A leucine that offered the binder both its side chain and its strand backbone marked the site on the target, an SseB N-terminal domain-containing protein from Variovorax.

Target sequence: MDLNNSLELVLSHARCGSLTMEDLLREFADSELIVASRTKMVEHGSPFRPLLLSREQNMMMACFTDKCRIGDFASVAPHAIVMKGRDVLRALPLGMGLVINPGTTLDLELFPEGTCPAYVCL

Starting minibinder, 94 residues: MKKKRKFKIKGFFFGGEPVIEIEYGKWKANIFIDDIEEPTEETIEKLPPPLKKASKKYRKAYKKALRKALKKMKKEKYKPVEVEGEVEEEYEEN

This is the structural model for those sequences.
């Protein structure tokens, strides 16, 4: 699979254990992520309806490093919202995990253990 | 060979918003529903089947179960609802 940006390179190294979680999250926070959404944009009074996936009784918010990584998830969440990674982390409710590029060879799951305010302090 | 395909549709409210949980690959996708009061054929057609290459028979059974789940959600606002379905199909590898 071709790597399309610097975050994807960092992600590939994190997947094989070559980087610390701190290094990954630093690059993530400074990168633009795509959040697939049920709605086009958050409007006045409109709720944020991102793609949510469940795994092992944990609900996880999905995000993508590039539009091409969305794949068939576009059928359930057809709108792409660009957000800074730090804003994705800030939008993540307590107790919810995060999955990057679900169903691809560049996926990475961040489980909600200690759904930790530390992600916000980056 | 004939194979029974079972499925479940779970419906619930998340932050006051109606949500349908469906099987989607190895994940369970949680789909927010815009309006639950009168689910139309058009609204239901916009919801994807849980299987990428689902048969017409499976899709029909799934849509029936989905309508039932949405109607149950209108009645059971405080509890999650579950609707089960089953369809028998010929099995072939792609």
């Amino acid at each position: 699979m071709d790597l399309n940006n610097s975050l994807e390179l960092v992600l590939s190294h994190a997947r094989c254990g070559s980087l610390t979680m701190e290094d990954l999250l630093r690059e993530f926070a400074d990168s633009e992520l795509i959040v697939a959404s049920r709605t086009k944009m958050v409007e006045h009074g409109s709720p944020f309806r991102p793609l949510l996936l469940s795994r092992e009784q944990n609900m996880m918010m999905a995000c993508f490093t590039d539009k091409c990584r969305i794949g068939d998830f576009a059928s359930v969440a057809p709108h792409a919202i660009v957000m800074k990674g730090r804003d994705v982390l800030r939008a993540l409710p307590l107790g919810m995990g995060l999955v990057i590029n679900p169903g691809t060879t560049l996926d990475l799951e961040l489980f909600p253990e200690g759904t930790c305010p530390a992600y916000v302090c980056l | 060979m004939k194979k029974k395909r079972k499925f479940k549709i779970k419906g619930f409210f998340f932050g006051g918003e109606p949500v349908i949980e469906i099987e989607y690959g190895k994940w369970k996708a949680n789909i927010f529903i815009d309006d639950i009061e009168e689910p139309t054929e058009e609204t239901i057609e916009k919801l994807p089947p849980p299987l990428k290459k689902a048969s017409k028979k499976y899709r029909k059974a799934y849509k029936k179960a989905l309508r039932k789940a949405l109607k149950k959600m209108k009645k059971e606002k405080y509890k999650p609802v579950e609707v089960e379905g089953e369809v028998e199909e010929e099995y072939e590898e792609n």

The binder's third strand paired with this leucine, target Leu52, and with nearby Ser54. Every structure and binding effect described here was computed, not measured. Each variant was made from and compared with the reference, the best design up to that point.

### Tyr24→Val/Asn30→Leu

Binder Tyr24 touched the target helix at Asp72, Phe73 and Val76, while Asn30 hydrogen-bonded to target Leu52 and Ser54. In the screen, the pair was predicted to leave binding about unchanged and was not kept. Val24 retained only Phe73, and Leu30 traded the Ser54 bond for packing against target Met59, so gains may have offset losses.

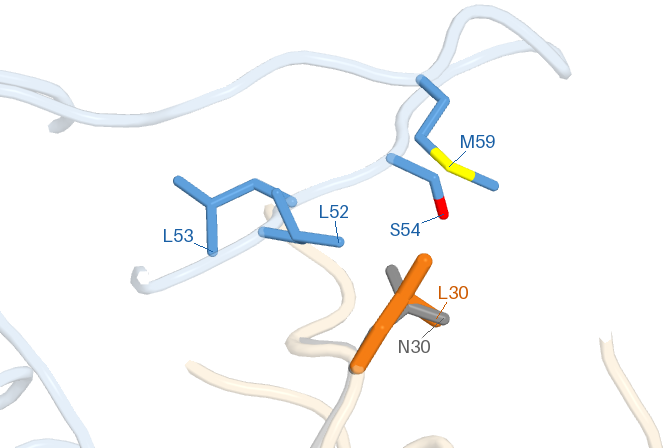
Asn30→Leu beside target Leu52, Ser54 and Met59, with the old side chain gray, the new orange and target residues blue. The close-ups each come from a single predicted structure, whose polar contacts are dashed; some don't hold up in repeat predictions, and the text doesn't count them.

### Glu21→Asp/Phe32→Ile

Binder Glu21 hydrogen-bonded to target Ser54; Phe32 lay against target Arg49 and Leu52, its backbone bonded to Arg38. Predicted affinity was compromised. No reliable complex emerged, and either shorter reach or lost aromatic surface could have been responsible.

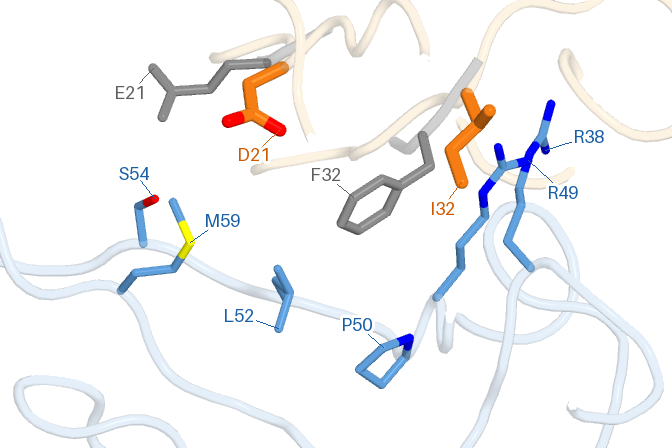
Glu21→Asp/Phe32→Ile overlaid on the reference pose, near target Arg49, Leu52 and Ser54.

### Trp27→Ile

Binder Trp27 nestled among target Leu53, Ser54, Arg55, Met60, Val99, Pro102 and Glu109. The variant showed poorer predicted binding and could not be placed with confidence. Isoleucine probably covered too little of this broad, partly hydrophobic patch.

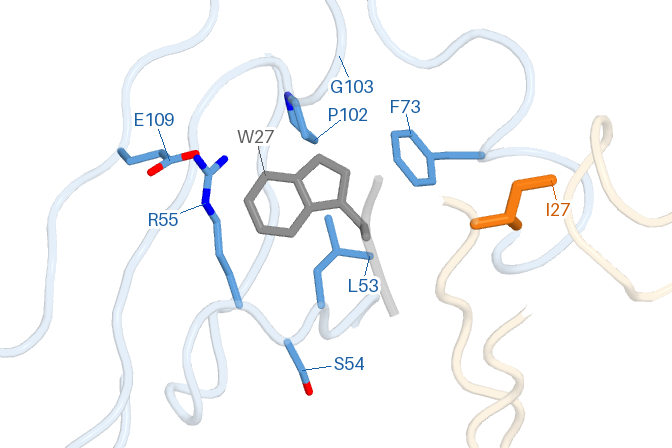
Trp27→Ile overlaid on the reference pose, near target Leu53, Arg55 and Pro102.

### Phe14→Leu/Phe32→Asp

On the binder's first strand, Phe14 touched target Met59 and Met96, while Phe32 covered target Arg49 and Leu52. The computed comparison came out worse, leaving the geometry uncertain. A carboxylate beside Leu52 may have been costly, although neither substitution was tested alone.

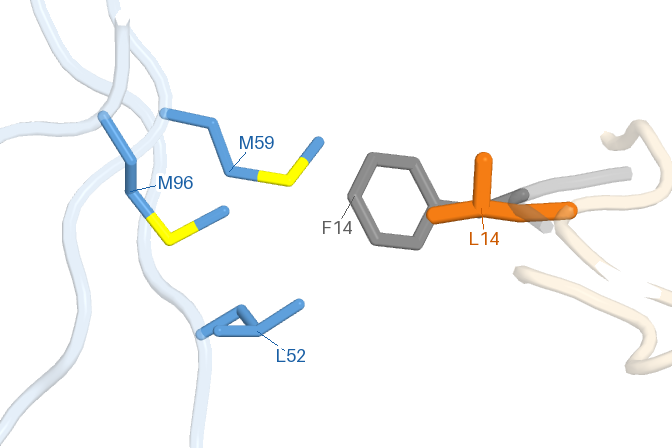
Phe14→Leu overlaid on the reference pose, near target Leu52, Met59 and Met96.

### Trp27→Glu

This substitution put an acid where the binder's indole met target Leu53, Arg55 and Glu109. Versus the reference, it was predicted to bind worse, with no dependable pose. Any attraction to Arg55 presumably failed to repay the lost nonpolar packing.

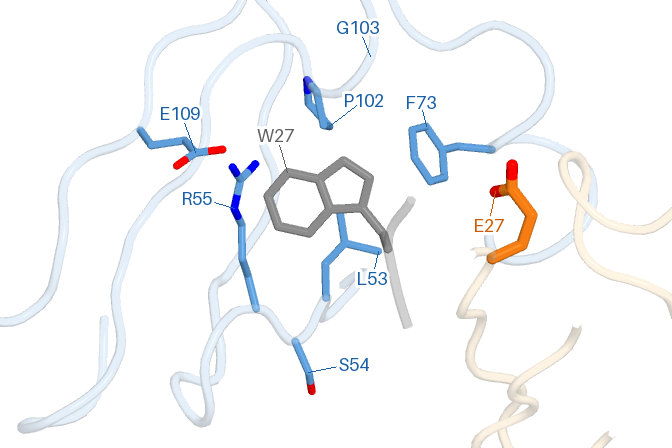
Trp27→Glu overlaid on the reference pose, near target Arg55 and Glu109.

### Phe32→Arg

Arginine replaced the binder ring resting on target Arg49 and Leu52. After this change, the binder was expected to lose affinity. Its placement was unresolved, but repulsion from target Arg38 and Arg49 was a plausible cause.

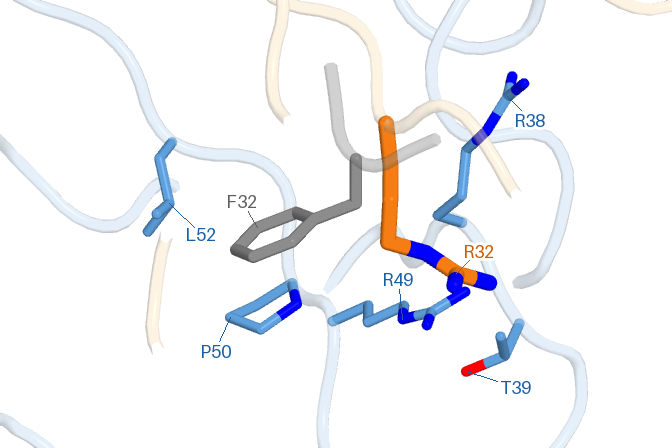
Phe32→Arg overlaid on the reference pose, near target Arg38 and Arg49.

### Tyr24→Val/Lys28→Ile

Binder Tyr24 hydrogen-bonded to the backbone of target Asp72, and Lys28 paired backbones with target Ser54. The substitutions were predicted to strengthen binding, and this variant became the reference.

Val24 lost the hydrogen bond but still packed against the target helix, and Ile28 preserved the pairing. Binder Trp27 gained target Phe73, and Asn30 gained target Met59. Both new residues are β-branched and favor strands, so they may have steadied the binder's sheet.

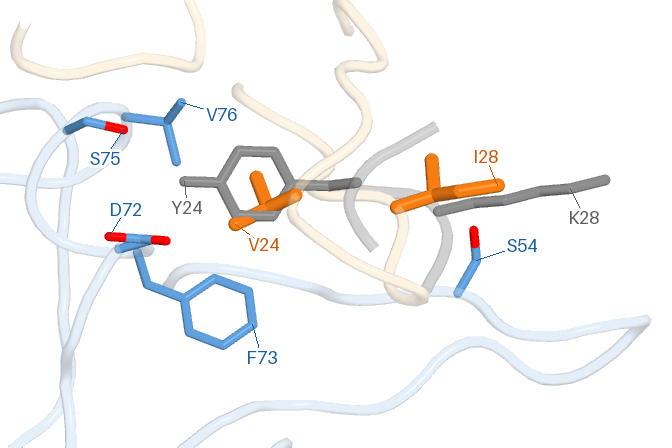
Tyr24→Val/Lys28→Ile with target Ser54, Asp72, Phe73 and Val76.

### Phe32→Trp

The binder ring against target Arg49 and Leu52 was enlarged. Predicted affinity was severely compromised, and no trustworthy structure resulted. The indole may have been hard to accommodate in this particular background.

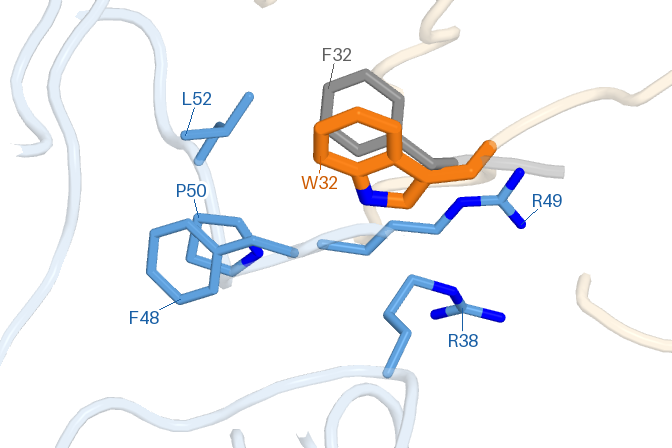
Phe32→Trp with target Arg38, Arg49 and Leu52.

### Trp27→Val

Binder Trp27 now touched target Phe73 as well as the patch around Leu53 and Pro102. The valine variant showed far poorer computed binding and no settled pose. As with isoleucine, hydrophobicity without the indole's breadth seemed insufficient.

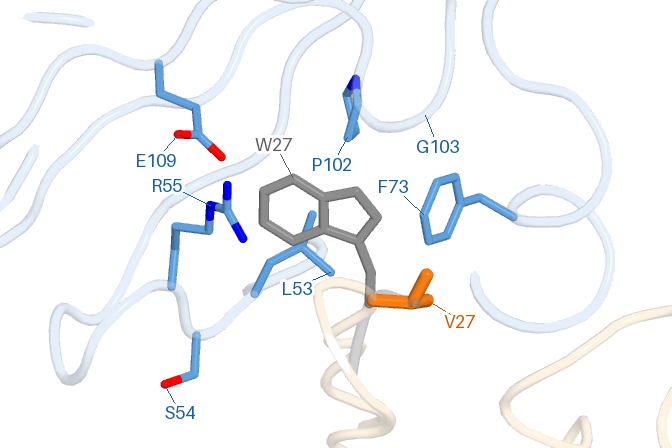
Trp27→Val with target Leu53, Phe73 and Pro102.

### Phe32→Met/Asp34→Met

Both binder residues engaged target Arg49, Phe32 by packing and the loop residue Asp34 through a salt bridge. Against the reference, the prediction was far worse. No contacts could be assigned, but removing ring and charge together may have left Arg49 poorly partnered.

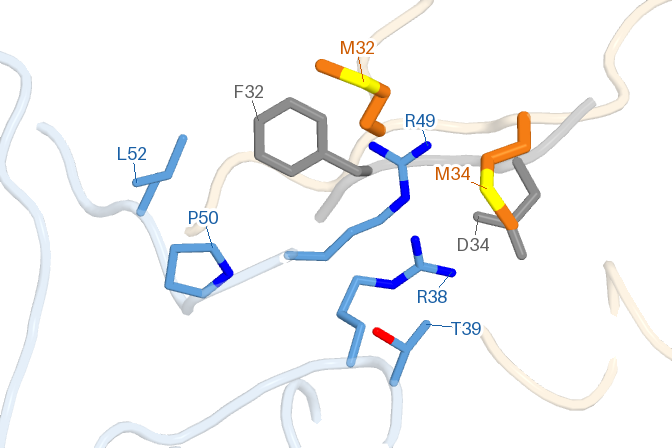
Phe32→Met/Asp34→Met with target Arg38, Arg49 and Leu52.

### Ile28→Ala

Binder Ile28 met target Ser54 through a backbone hydrogen bond. Versus the reference, alanine was predicted to bind worse, and its pose was uncertain. Since alanine can form the same bond, its weaker strand preference offered a likely explanation.

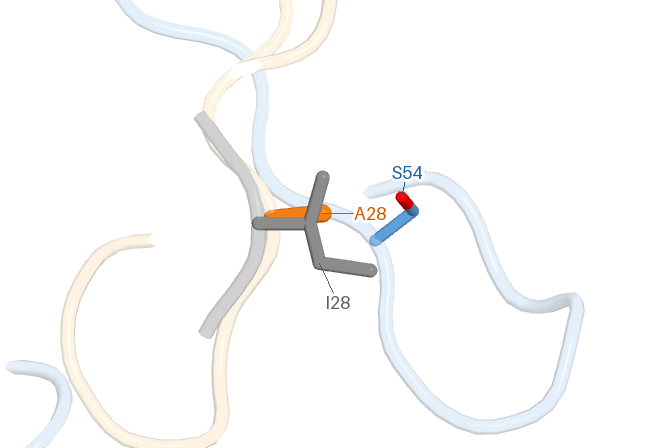
Ile28→Ala with target Ser54.

### Ile22→Thr/Ala29→Glu

Binder Ile22 rested on target Val76, while Ala29 grazed target Leu51, Leu52, Leu53 and Val76. After these substitutions, a large loss of affinity was expected. No credible complex formed; added polarity in these nonpolar surroundings was probably unfavorable.

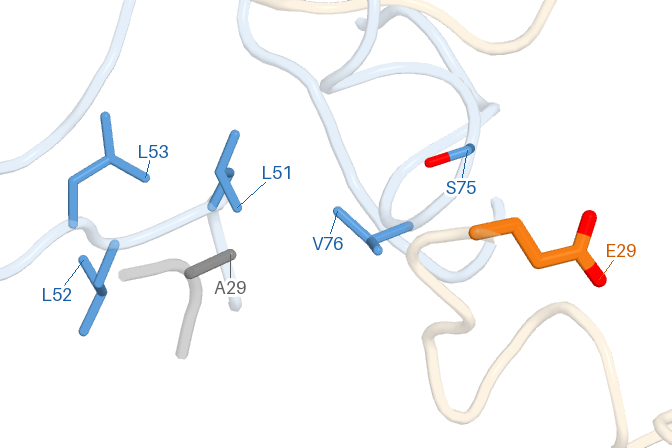
Ala29→Glu overlaid on the reference pose, near target Leu51, Leu53 and Val76.

### Pro48→Val

Pro48, in a binder loop, lay against target Ser75 and Val76. The screen predicted stronger binding, and the substitution was carried forward. Val48 made no persistent target contact; binder Pro50 gained target Asp72, and binder Phe14 lost target Met96. Removing the proline may have let the loop settle differently.

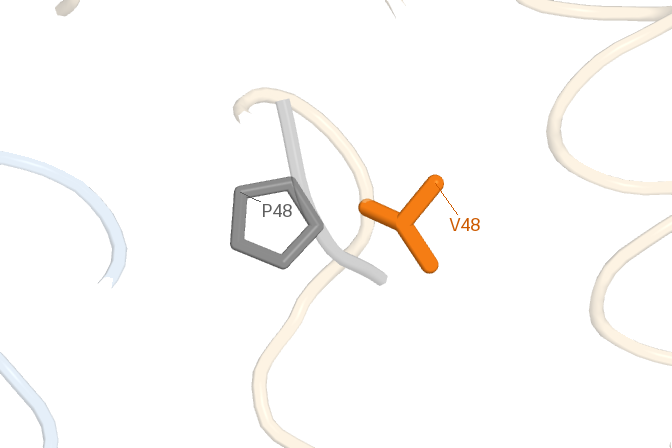
Pro48→Val, with the old binder overlaid on the new pose and no target residue close enough to draw.

### Ala29→Leu/Phe32→Val

Binder Ala29 only brushed the target's strand leucines, whereas Phe32 packed against target Arg49 and Leu52. Predicted affinity fell sharply. Leu29 reached target Leu51, Leu53 and Val76, but Val32 lost Leu52 and binder Val24 lost target Asp72 and Phe73. Crowding at 29, the missing ring, or both may have unseated the interface.

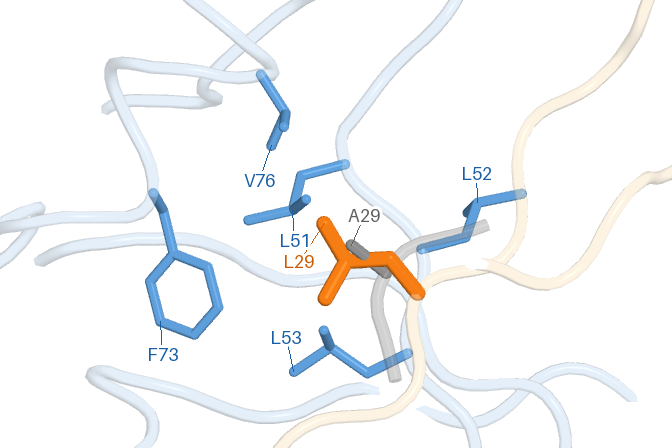
Ala29→Leu with target Leu51, Leu53 and Val76.

### Val24→Ala/Asn30→Arg

Binder Val24 touched target Asp72 and Phe73, and the Asn30 side chain hydrogen-bonded to target Ser54 and the Leu52 backbone. The variant showed much poorer modelled binding. Ala24 kept only Phe73, and Arg30 retained the strand pairing without those side-chain bonds. Both losses plausibly contributed.

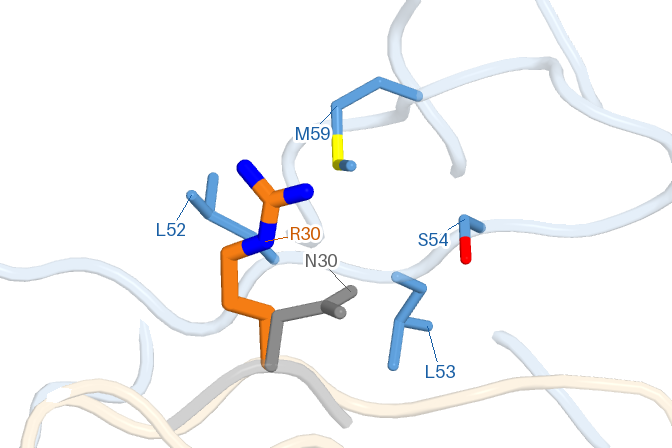
Asn30→Arg with target Leu52, Ser54 and Met59.

### Phe32→Trp/Arg59→Gln

Binder Phe32 covered target Arg49 and Leu52, while Arg59, in the binder's second helix, had no lasting target contact. The computed comparison came out far better, making this variant the reference.

Trp32 kept both packing partners but lost the backbone bond to target Arg38. Binder Phe14 gained target Leu52, and binder Asp35 gained target Arg38 and Thr39 as Asp34 gave up its salt bridges. Because tryptophan alone had fared badly earlier, its effect apparently depended on Gln59, the inherited Val48, or both. The contacts did not reveal how.

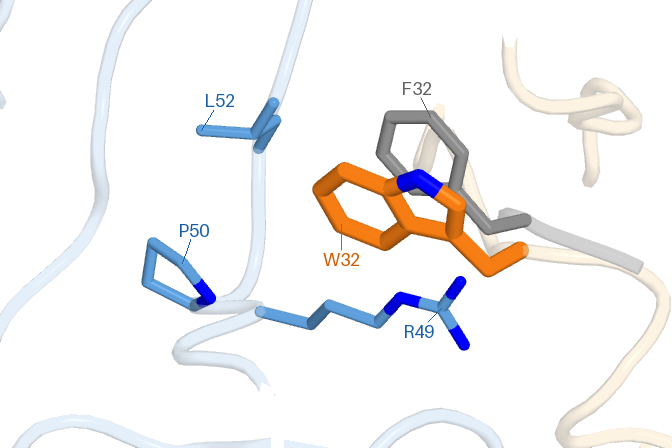
Phe32→Trp with target Arg49, Pro50 and Leu52.

### Val24→Tyr/Ile28→Lys

The starting residues returned where binder Val24 touched the target helix and Ile28 paired with target Ser54. Versus the reference, the variant was predicted to bind far worse. Tyr24 hydrogen-bonded to target Asp72 and Ser75, yet binder Trp27 lost target Phe73, and binder Lys26 approached the like-charged target Arg55. Strand geometry again seemed to outweigh extra hydrogen bonds.

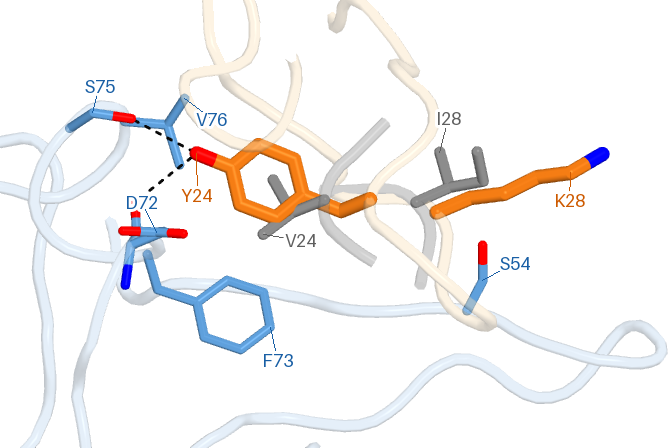
Val24→Tyr/Ile28→Lys with target Ser54, Asp72 and Ser75.

### Lys46→Thr

Lys46, in the binder's first helix, made only glancing contact with target Ser75. After the substitution, a steep loss of affinity was expected. Thr46 remained peripheral, but binder Phe14 lost target Leu52 and Met59. Local contacts did not explain this; threonine's low helix propensity may have acted indirectly.

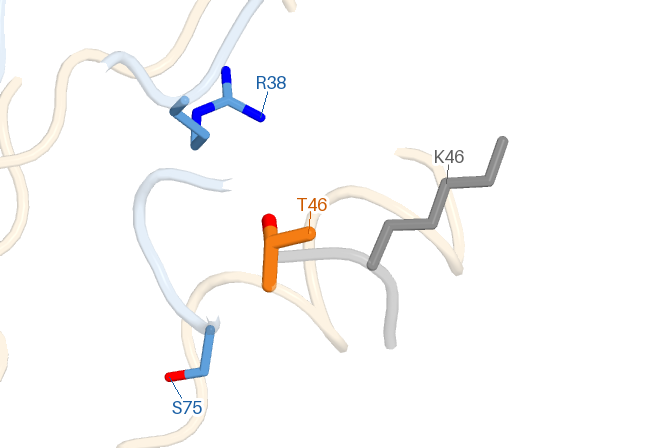
Lys46→Thr near target Arg38 and Ser75, with the old binder overlaid on the new pose.

### Val24→Met/Lys26→Ala

Binder Val24 sat against target Asp72, Phe73 and Val76, and Lys26 skimmed target Arg55. In the screen, the pair was predicted to weaken binding greatly. Both positions kept their partners, while binder Asp35 lost contacts with target Arg38, Thr39 and Arg49. This suggested an indirect shift, attributable to neither substitution alone.

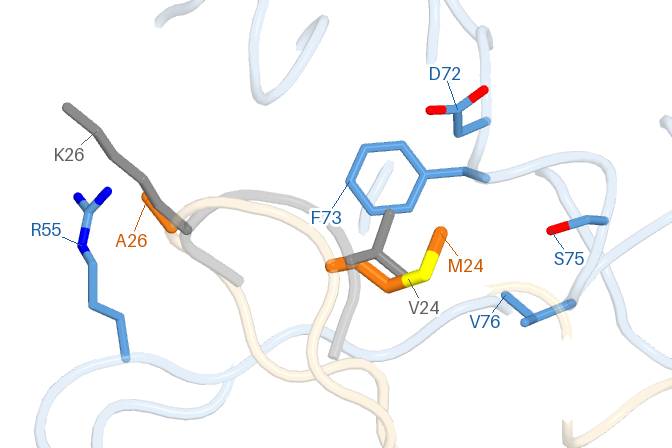
Val24→Met/Lys26→Ala with target Arg55, Asp72, Phe73 and Val76.

### The resulting design

The best design overall carried Tyr24→Val/Lys28→Ile/Phe32→Trp/Pro48→Val/Arg59→Gln. Its interface was modelled with confidence, and its predicted binding far exceeded that of the start.

Final sequence: MKKKRKFKIKGFFFGGEPVIEIEVGKWIANIWIDDIEEPTEETIEKLVPPLKKASKKYQKAYKKALRKALKKMKKEKYKPVEVEGEVEEEYEEN

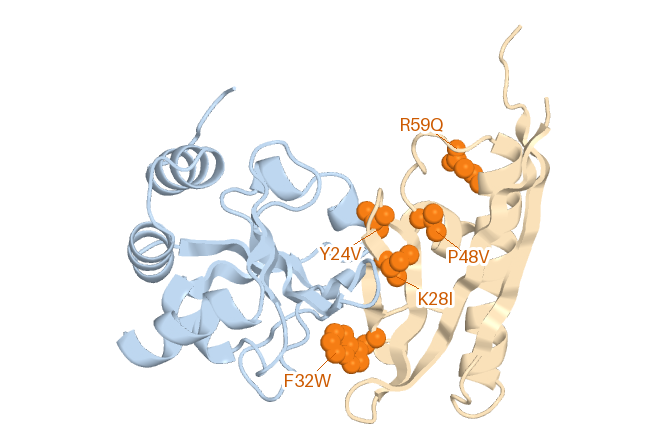
The final complex, with the target pale blue, the binder pale orange and side chains differing from the start as orange spheres.

The predictions favored a binder strand paired with target Leu52 and Ser54, with an aromatic residue toward each end: Trp27 on the patch around target Leu53 and Pro102, and a ring at 32 against target Arg49 and Leu52. Tryptophan was favored at 32 only alongside Val48 and Gln59. Between these anchors, the preferred binder carried strand-forming Ile28, small Ala29 and hydrogen-bonding Asn30, although the last two were varied only in pairs. Around them, Ile22 and Val24 met the target helix, Phe14 covered target Leu52 and Met59, and acidic Glu17, Asp35 and Glu37 paired with target Arg49 or Arg38.

The predictions disfavored smaller side chains at binder position 27, nonaromatic ones at 32, alanine at 28, threonine at 46, and the joint return of Tyr24 and Lys28.